Substitutions in a nanobody designed against a head decoration protein

The target was the head decoration protein of Aurantimonas coralicida.

Target sequence: MAIDSNLYTIPGLKAEKDLSSHQFKAMELSGAFQVDLPDSAADIVVGILQNKPAAAGRAAEVRQFGITKWKAGATITVGARVGTTSAGLAVVKTANNDWFNGIALSAGDNGEIVEVLLTGGGYFGT

Starting nanobody, numbered sequentially along the chain: QVQLQESGGGLVQAGGSLRLSCAASGTISSIIDDGWYRQAPGKERELVAGISSDGGTNYADSVKGRFTISRDNAKNTVYLQMNSLKPEDTAVYYCAVITPAPGRPHLAELYWGQGTQVTVSS

Predicted structure:
């Protein structure tokens, strides 16, 4: 089964607030089928925000699998395991620190958009 | 893992009511949100109503004021009370849950019930 662009959104998610400035950041569930930025880097994510919902209750398109743009919160190198900050930004995760959400397919610096293959997460041991 | 058992569908005349039930079992303490979706022939599956573990609710505009989602925590059962039914409500209704994925606990995933048919005759 291909889990790329064909299976990448939970239907019916809504923004908790104006998220129009948070395109391509990671989202968590913050209420009944509602999304907002994560509270911490360890939060359970639902995926990466694809659109720009401009008010509470607007549709939020959140990609869970496949290749997505993701705004970097630090330097990202190709092939790096990446996960989220508490601001929803992509950062490199090391083998013994935390869970990651995907693998970087492009490089970028803080504030740049990188492309990430969302793998559904994982943990690399030592 | 969560297992979902739906019931309560059927045939009803326009203006009538039905109550759908969804009993959950398994790792139910991990459920973040419960929801009801529906899919009419030739259409995409749409969220009808959702309820979070803290009791907050969310409804599609097309059903507000007519449908009510609720949860009985003692029975681990979520209900959809559907009043003032219209032929346009005819669809397969699916119970669904959002829960951390097995083996990927930092990703929330949606899991589906088998669906129950609701048919509203004019």
């Amino acid at each position: 089964m291909a889990i790329d662009s064909n299976l990448y959104t939970i239907p019916g998610l809504k923004a908790e607030k104006d998220l129009s400035s948070h395109q391509f950041k990671a989202m968590e569930l913050s209420g009944a089928f509602q999304v907002d930025l994560p509270d911490s880097a360890a939060d359970i994510v639902v995926g990466i925000l694809q659109n720009k919902p401009a008010a509470a209750g607007r549709a939020a398109e959140v990609r869970q699998f496949g290749i997505t743009k993701w705004k970097a919160g630090a330097t990202i190198t190709v092939g790096a395991r990446v996960g989220t900050t508490s601001a929803g930004l992509a950062v490199v995760k090391t083998a013994n620190n935390d869970w990651f959400n995907g693998i970087a397919l492009s490089a970028g610096d803080n504030g740049e958009i990188v492309e990430v293959l969302l793998t559904g997460g994982g943990y690399f041991g030592t | 893992q969560v297992q979902l058992q739906e019931s309560g569908g059927g045939l009803v005349q326009a203006g009538g009511s039905l109550r759908l039930s969804c009993a959950a079992s398994g790792t139910i303490s991990s459920i973040i949100d419960d929801g009801w979706y529906r899919q009419a022939p030739g259409k995409e599956r749409e969220l009808v109503a959702g309820i979070s573990s803290d009791g907050g609710t969310n409804y599609a505009d097309s059903v507000k004021g007519r449908f009510t989602i609720s949860r009985d925590n003692a029975k681990n059962t979520v209900y959809l009370q559907m009043n003032s039914l219209k032929p346009e409500d005819t669809a397969v209704y699916y119970c669904a849950v959002i829960t951390p994925a097995p083996g990927r606990p930092h990703l929330a995933e949606l899991y589906w019930g088998q669906g129950t048919q609701v048919t509203v005759s004019s």

All structures and binding effects described here were model predictions, and experiments might show otherwise.

Trial 1 combined D34E and H106R, which improved predicted affinity over the starting design. In the binder's CDR3, R106 kept the histidine's hydrogen bond to the backbone of target A42 and its packing against A42 and W99, although a main-chain bond to target V45 was absent. E34 in CDR1, like the aspartate, only grazed target F33. Binder D33 and L110 gained contacts and P105 lost one, so neither substitution clearly explained the gain. Both were kept, and this design became the reference, the best so far.

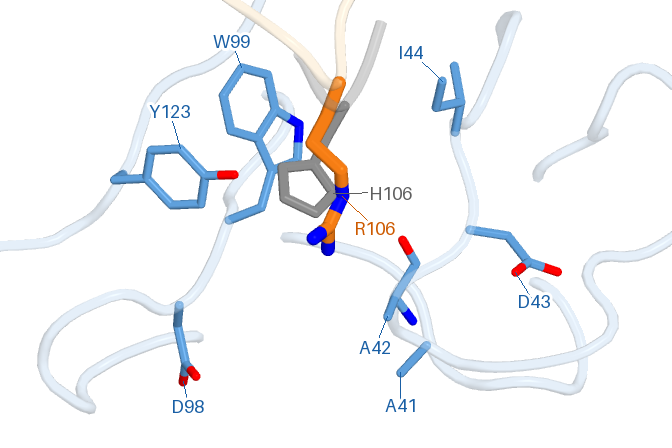
H106R near target A42, D43 and W99, with the old side chain in gray, the new one in orange and target residues in blue. Throughout, dashed lines are the polar contacts of just the one model drawn; only those that persist from model to model count as bonds in the text.

Under G35I, S52D, A96H and R104G in trial 2, predicted affinity fell sharply. No reliable pose emerged, and the reference was unchanged. Binder S52 in CDR2 had rested against target G31 and A32, with G35 beside target F33, and added charge or bulk may have fitted poorly there. R104G also removed a side chain that had packed against target G120, whereas A96 had made no consistent contact.

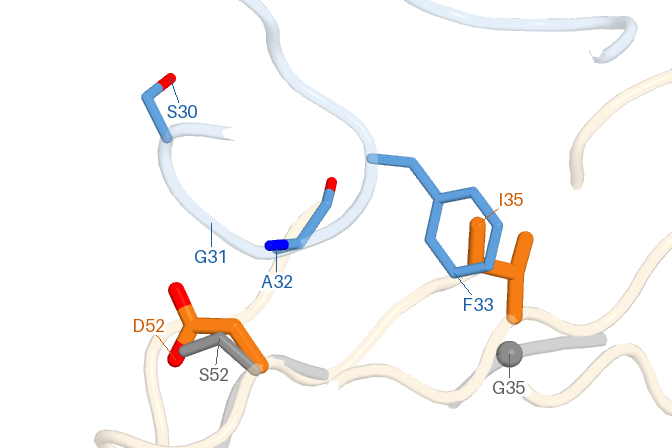
S52D and G35I near target G31, A32 and F33, with the variant superimposed on the reference pose.

In trial 3, D33T and L107W made the nanobody a better predicted binder than the reference. Binder L107 in CDR3 had contacted target F65 and G120; the tryptophan left F65 but spread across V45, G47, Q64, N101, L118 and G120. Binder T33 gave up the aspartate's backbone hydrogen bonds and touched only target F33. Broader burial of the indole and removal of a charge from a nonpolar patch were both plausible contributors. Both substitutions entered the reference.

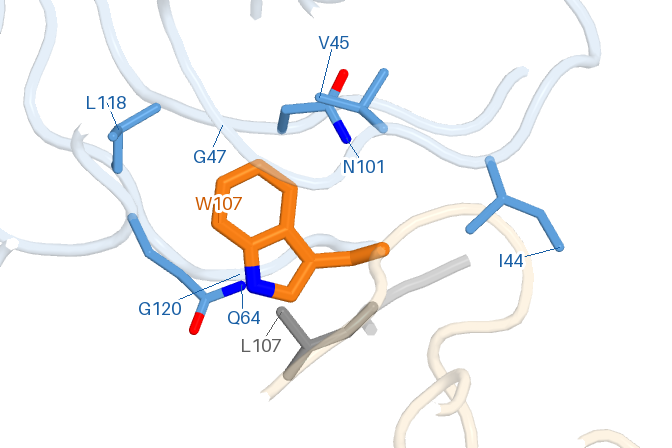
L107W among target V45, G47, Q64, N101, L118 and G120.

Trial 4 considered I32G, I98S, R106K and L110R. Predicted affinity was greatly lowered, no dependable pose was found, and the reference stood. Binder I32, I98 and L110 had together covered target I10, L29, F33 and I44, so replacing them with small or polar residues probably stripped away much of the hydrophobic interface. The effect of lysine at binder position 106, beside target A42 and W99, could not be separated.

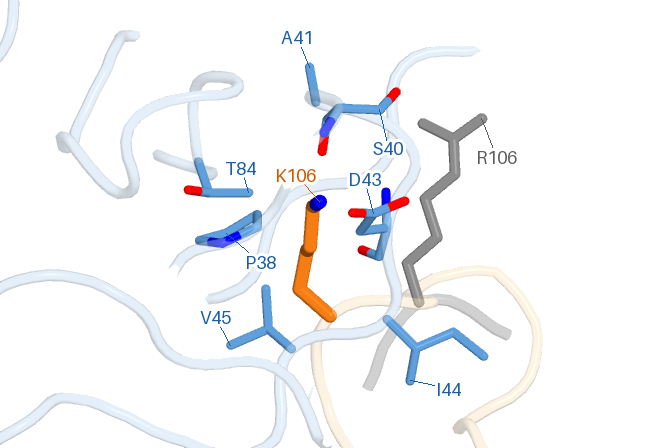
R106K near target D43, I44 and V45, with the variant superimposed on the reference pose.

Introduced in trial 5, I32L, N58Y, P100A and P105R were a predicted improvement for binding. Binder L32 retained contact with target L29 and I44, and A100 settled against I44, which the proline had only brushed. R105 traded packing on target W99 for contact with G121 and a hydrogen bond to the G120 backbone, while binder R104 gained a main-chain bond to W99 and packing on Y123. Removing two prolines may have let CDR3 fit more closely. In CDR2, Y58 lay against target K14 without the asparagine's hydrogen bonds. All four were carried into the reference, their individual contributions unresolved.

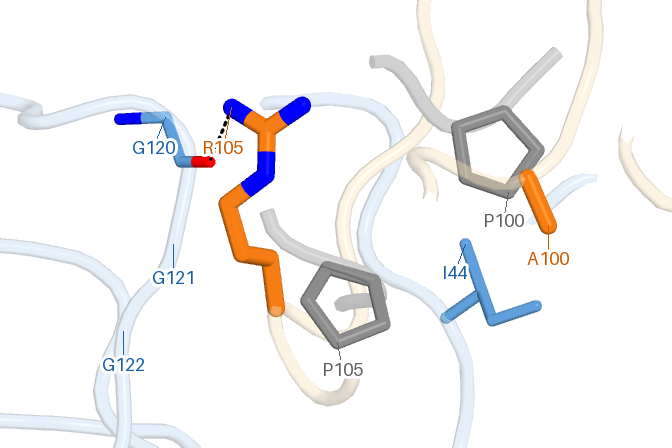
P105R and P100A near target I44, G120 and G121, with the earlier binder superimposed on the new pose.

For T33E and G56S in trial 6, the prediction was a large decline from the reference, and neither was kept. Binder E33 reached target L29 and A32 as well as F33, whose backbone it hydrogen-bonded, but binder S52 lost its packing against target G31 and A32. S56, like the glycine, made only glancing contact. The longer, charged side chain may have been costly to bury and may have displaced CDR2.

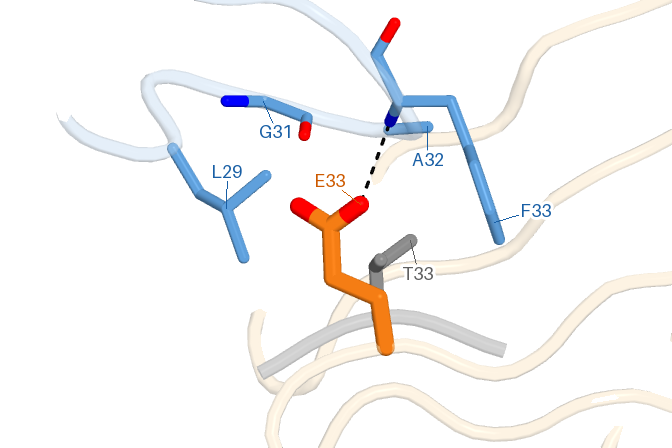
T33E beside target L29, G31, A32 and F33.

Under L32I, E34R, G50I and I51L in trial 7, predicted affinity dropped steeply and the pose became uncertain, so the reference was retained. Isoleucine at binder position 32 had served in earlier references, making it an unlikely sole cause. The other three positions had only skirted target A32 or F33. Charge reversal at 34 or crowding at 50 could have disturbed that region, but the contacts did not settle this.

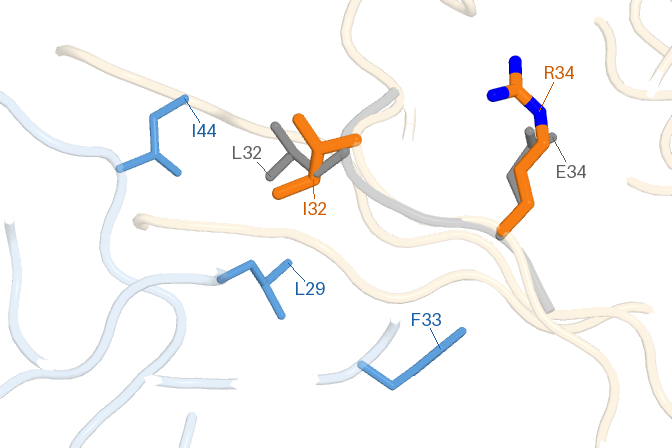
L32I and E34R near target L29, F33 and I44, with the variant superimposed on the reference pose.

In trial 8, L32M, I98M, R105Q and W107N made the nanobody a far poorer predicted binder, and were discarded. Binder N107 hydrogen-bonded to target N101 and the G120 backbone but lost the tryptophan's packing on V45, Q64 and L118. Q105 lost the arginine's bond to G120. M32 preserved the leucine's contacts, while M98 exchanged target I10 for V46. The new polar bonds apparently could not offset the lost contacts.

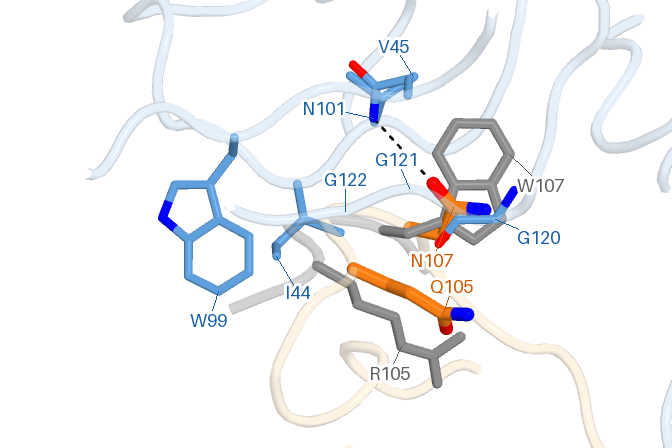
W107N and R105Q near target V45, W99, N101 and G120.

Trial 9 considered T33W and S52M. Predicted affinity was markedly lowered, with no trustworthy pose, and the reference stood. Both substitutions enlarged small binder residues that had lain against the target strand and loop spanning G31 to F33, suggesting little spare room there.

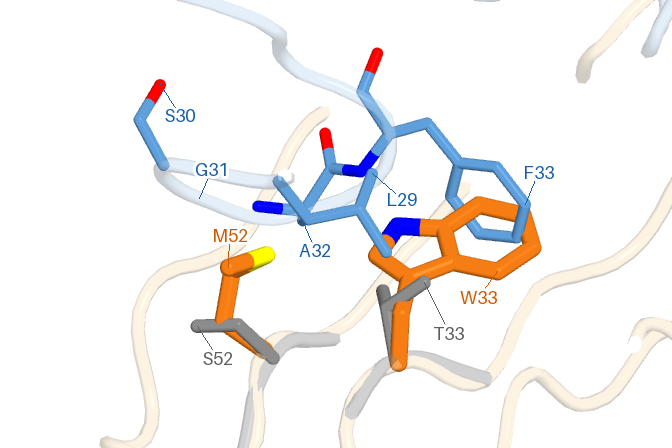
S52M and T33W near target L29 to F33, with the variant superimposed on the reference pose.

Introduced in trial 10, L32I, S52R, Y58K and R106W were a major predicted setback and were not adopted. The complex could not be modelled with confidence. Arginine at binder position 52 may have crowded target G31 and A32, and K58 would have put a positive charge beside target K14. Tryptophan might also have disrupted binder position 106, where arginine had hydrogen-bonded to target A42 and, through its main chain, to V45 and N101.

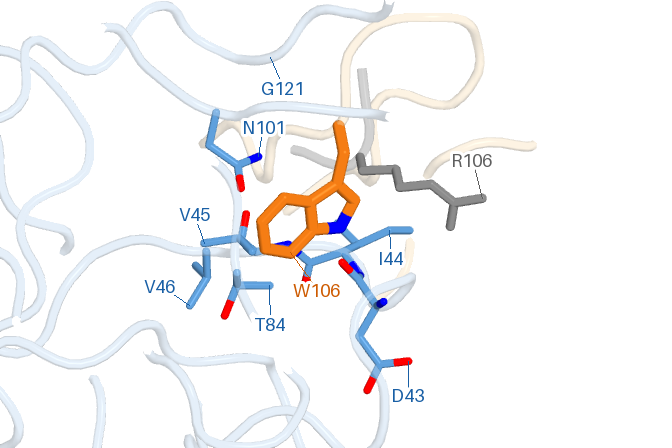
R106W near target I44, V45 and N101, with the variant superimposed on the reference pose.

For Y58H and R106K in trial 11, the prediction was a decline from the reference, which was retained. Binder H58 still packed against target K14, though with a smaller ring. K106 kept its main-chain bonds and contact with target W99 and added packing on I44, but lost the hydrogen bond to A42. Positive charge alone may therefore not have replaced arginine's hydrogen-bonding geometry.

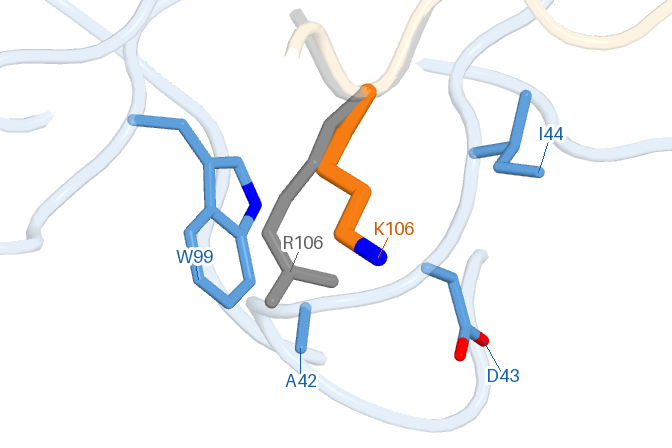
R106K beside target A42, D43, I44 and W99.

Under L32F and L110G in trial 12, predicted affinity moved far downward, and neither was kept. Binder F32 contacted target L29 and I44 as the leucine had, whereas G110 in CDR3 hardly reached target I10. Losing the leucine's cover of I10 was the more evident explanation, although a poor fit of the phenyl ring remained possible.

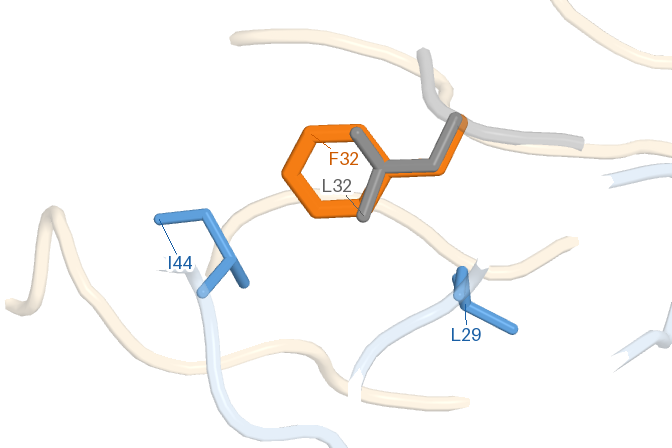
L32F beside target L29 and I44.

In trial 13, S52K, I98F, R105I and R106L made the nanobody a much poorer predicted binder, leaving the reference unchanged. Binder K52 kept the serine's contacts, and F98 added target L13 and V46. However, I105 and L106 could not form the arginines' hydrogen bonds to target G120 and A42, and binder R104 lost its W99 bond and Y123 packing. Extra hydrophobic contact seemingly did not compensate for the weaker polar anchoring of CDR3.

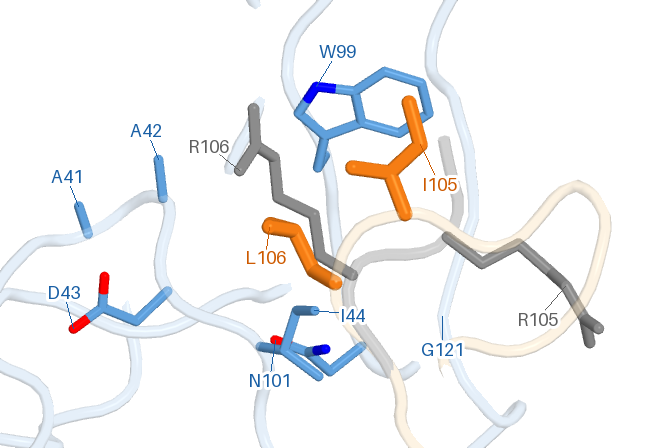
R106L and R105I near target A42, I44, W99 and G121.

Trial 14 considered A100L and R104L. Predicted affinity was lowered, and the reference stood. Binder L100 touched target I44 as the alanine had, gaining no new partner. L104 kept target Y123 but lost both the packing and the main-chain bond with W99, suggesting that the long arginine had helped position the loop.

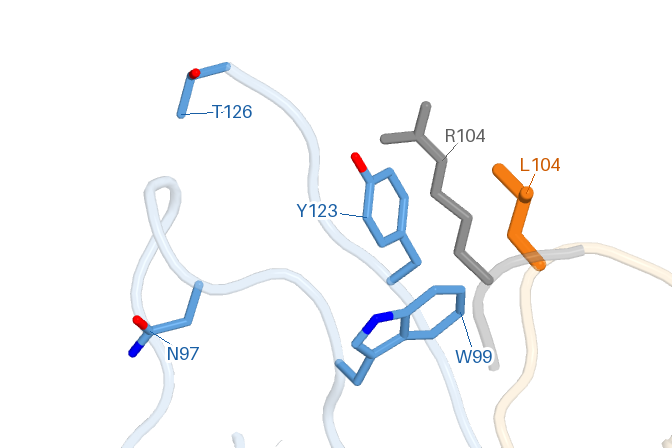
R104L near target W99 and Y123.

Introduced in trial 15, T33L and R104F were a large predicted setback and were not retained. Binder F104 made only marginal contact with target W99 and Y123. L33 extended to target L29 and A32, but binder I98 lost L29 and binder S52 lost G31. As with glutamate, a larger residue at position 33 appeared to gain contacts at its neighbors' expense.

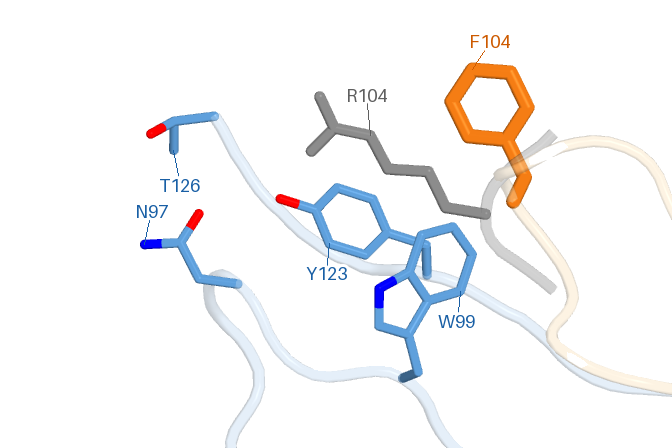
R104F near target W99 and Y123.

For G35L, S52T, Y58L and I98A in trial 16, the prediction was a steep decline from the reference, and no reliable pose was obtained. Alanine at binder position 98 probably could not span target I10, L29 and F33. L35 and T52 added bulk near target G31 to F33, and L58 removed the ring beside target K14. No single cause could be assigned, and all four were dropped.

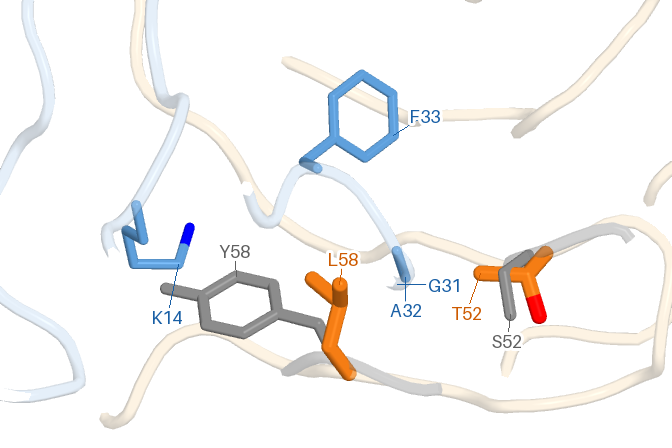
Y58L and S52T near target K14, G31, A32 and F33, with the variant superimposed on the reference pose.

The best design came from trial 5 and carried I32L, D33T, D34E, N58Y, P100A, P105R, H106R and L107W. It had a confidently modelled interface and far better predicted binding than the start.

Final sequence: QVQLQESGGGLVQAGGSLRLSCAASGTISSILTEGWYRQAPGKERELVAGISSDGGTYYADSVKGRFTISRDNAKNTVYLQMNSLKPEDTAVYYCAVITAAPGRRRWAELYWGQGTQVTVSS

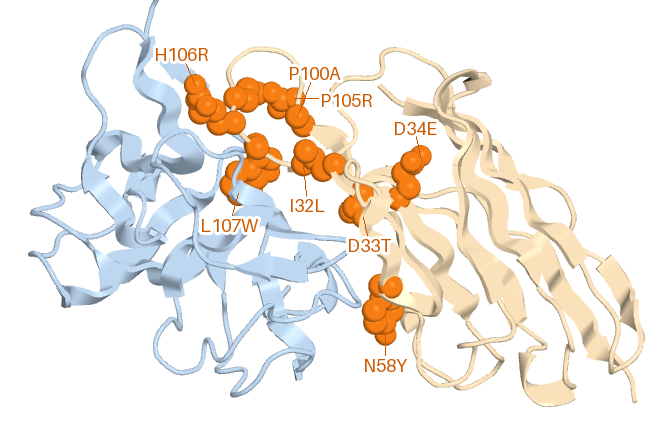
The final complex, with the target in pale blue, the binder in pale orange and side chains differing from the start as orange spheres.

Although no substitution was tested alone, the predictions favored aliphatic side chains at binder positions 32, 98 and 110, covering target I10, L29, F33 and I44, with the unvaried framework residues Y37 and L47 also against F33. In CDR3, they favored a broad aromatic residue at 107 over target V45, Q64 and L118, alanine at 100 beside I44, and arginines at 104 to 106 engaging W99, Y123 and the backbone of G120 and A42. The main chain of binder 106 and 108 paired with the target strand at V45. Small residues were preferred at binder 33, 35, 50 and 52, and tyrosine at 58 suited target K14. The predictions disfavored added bulk or charge against target G31 to F33, shortening of the hydrophobic anchors, and replacement of the CDR3 arginines with nonpolar residues.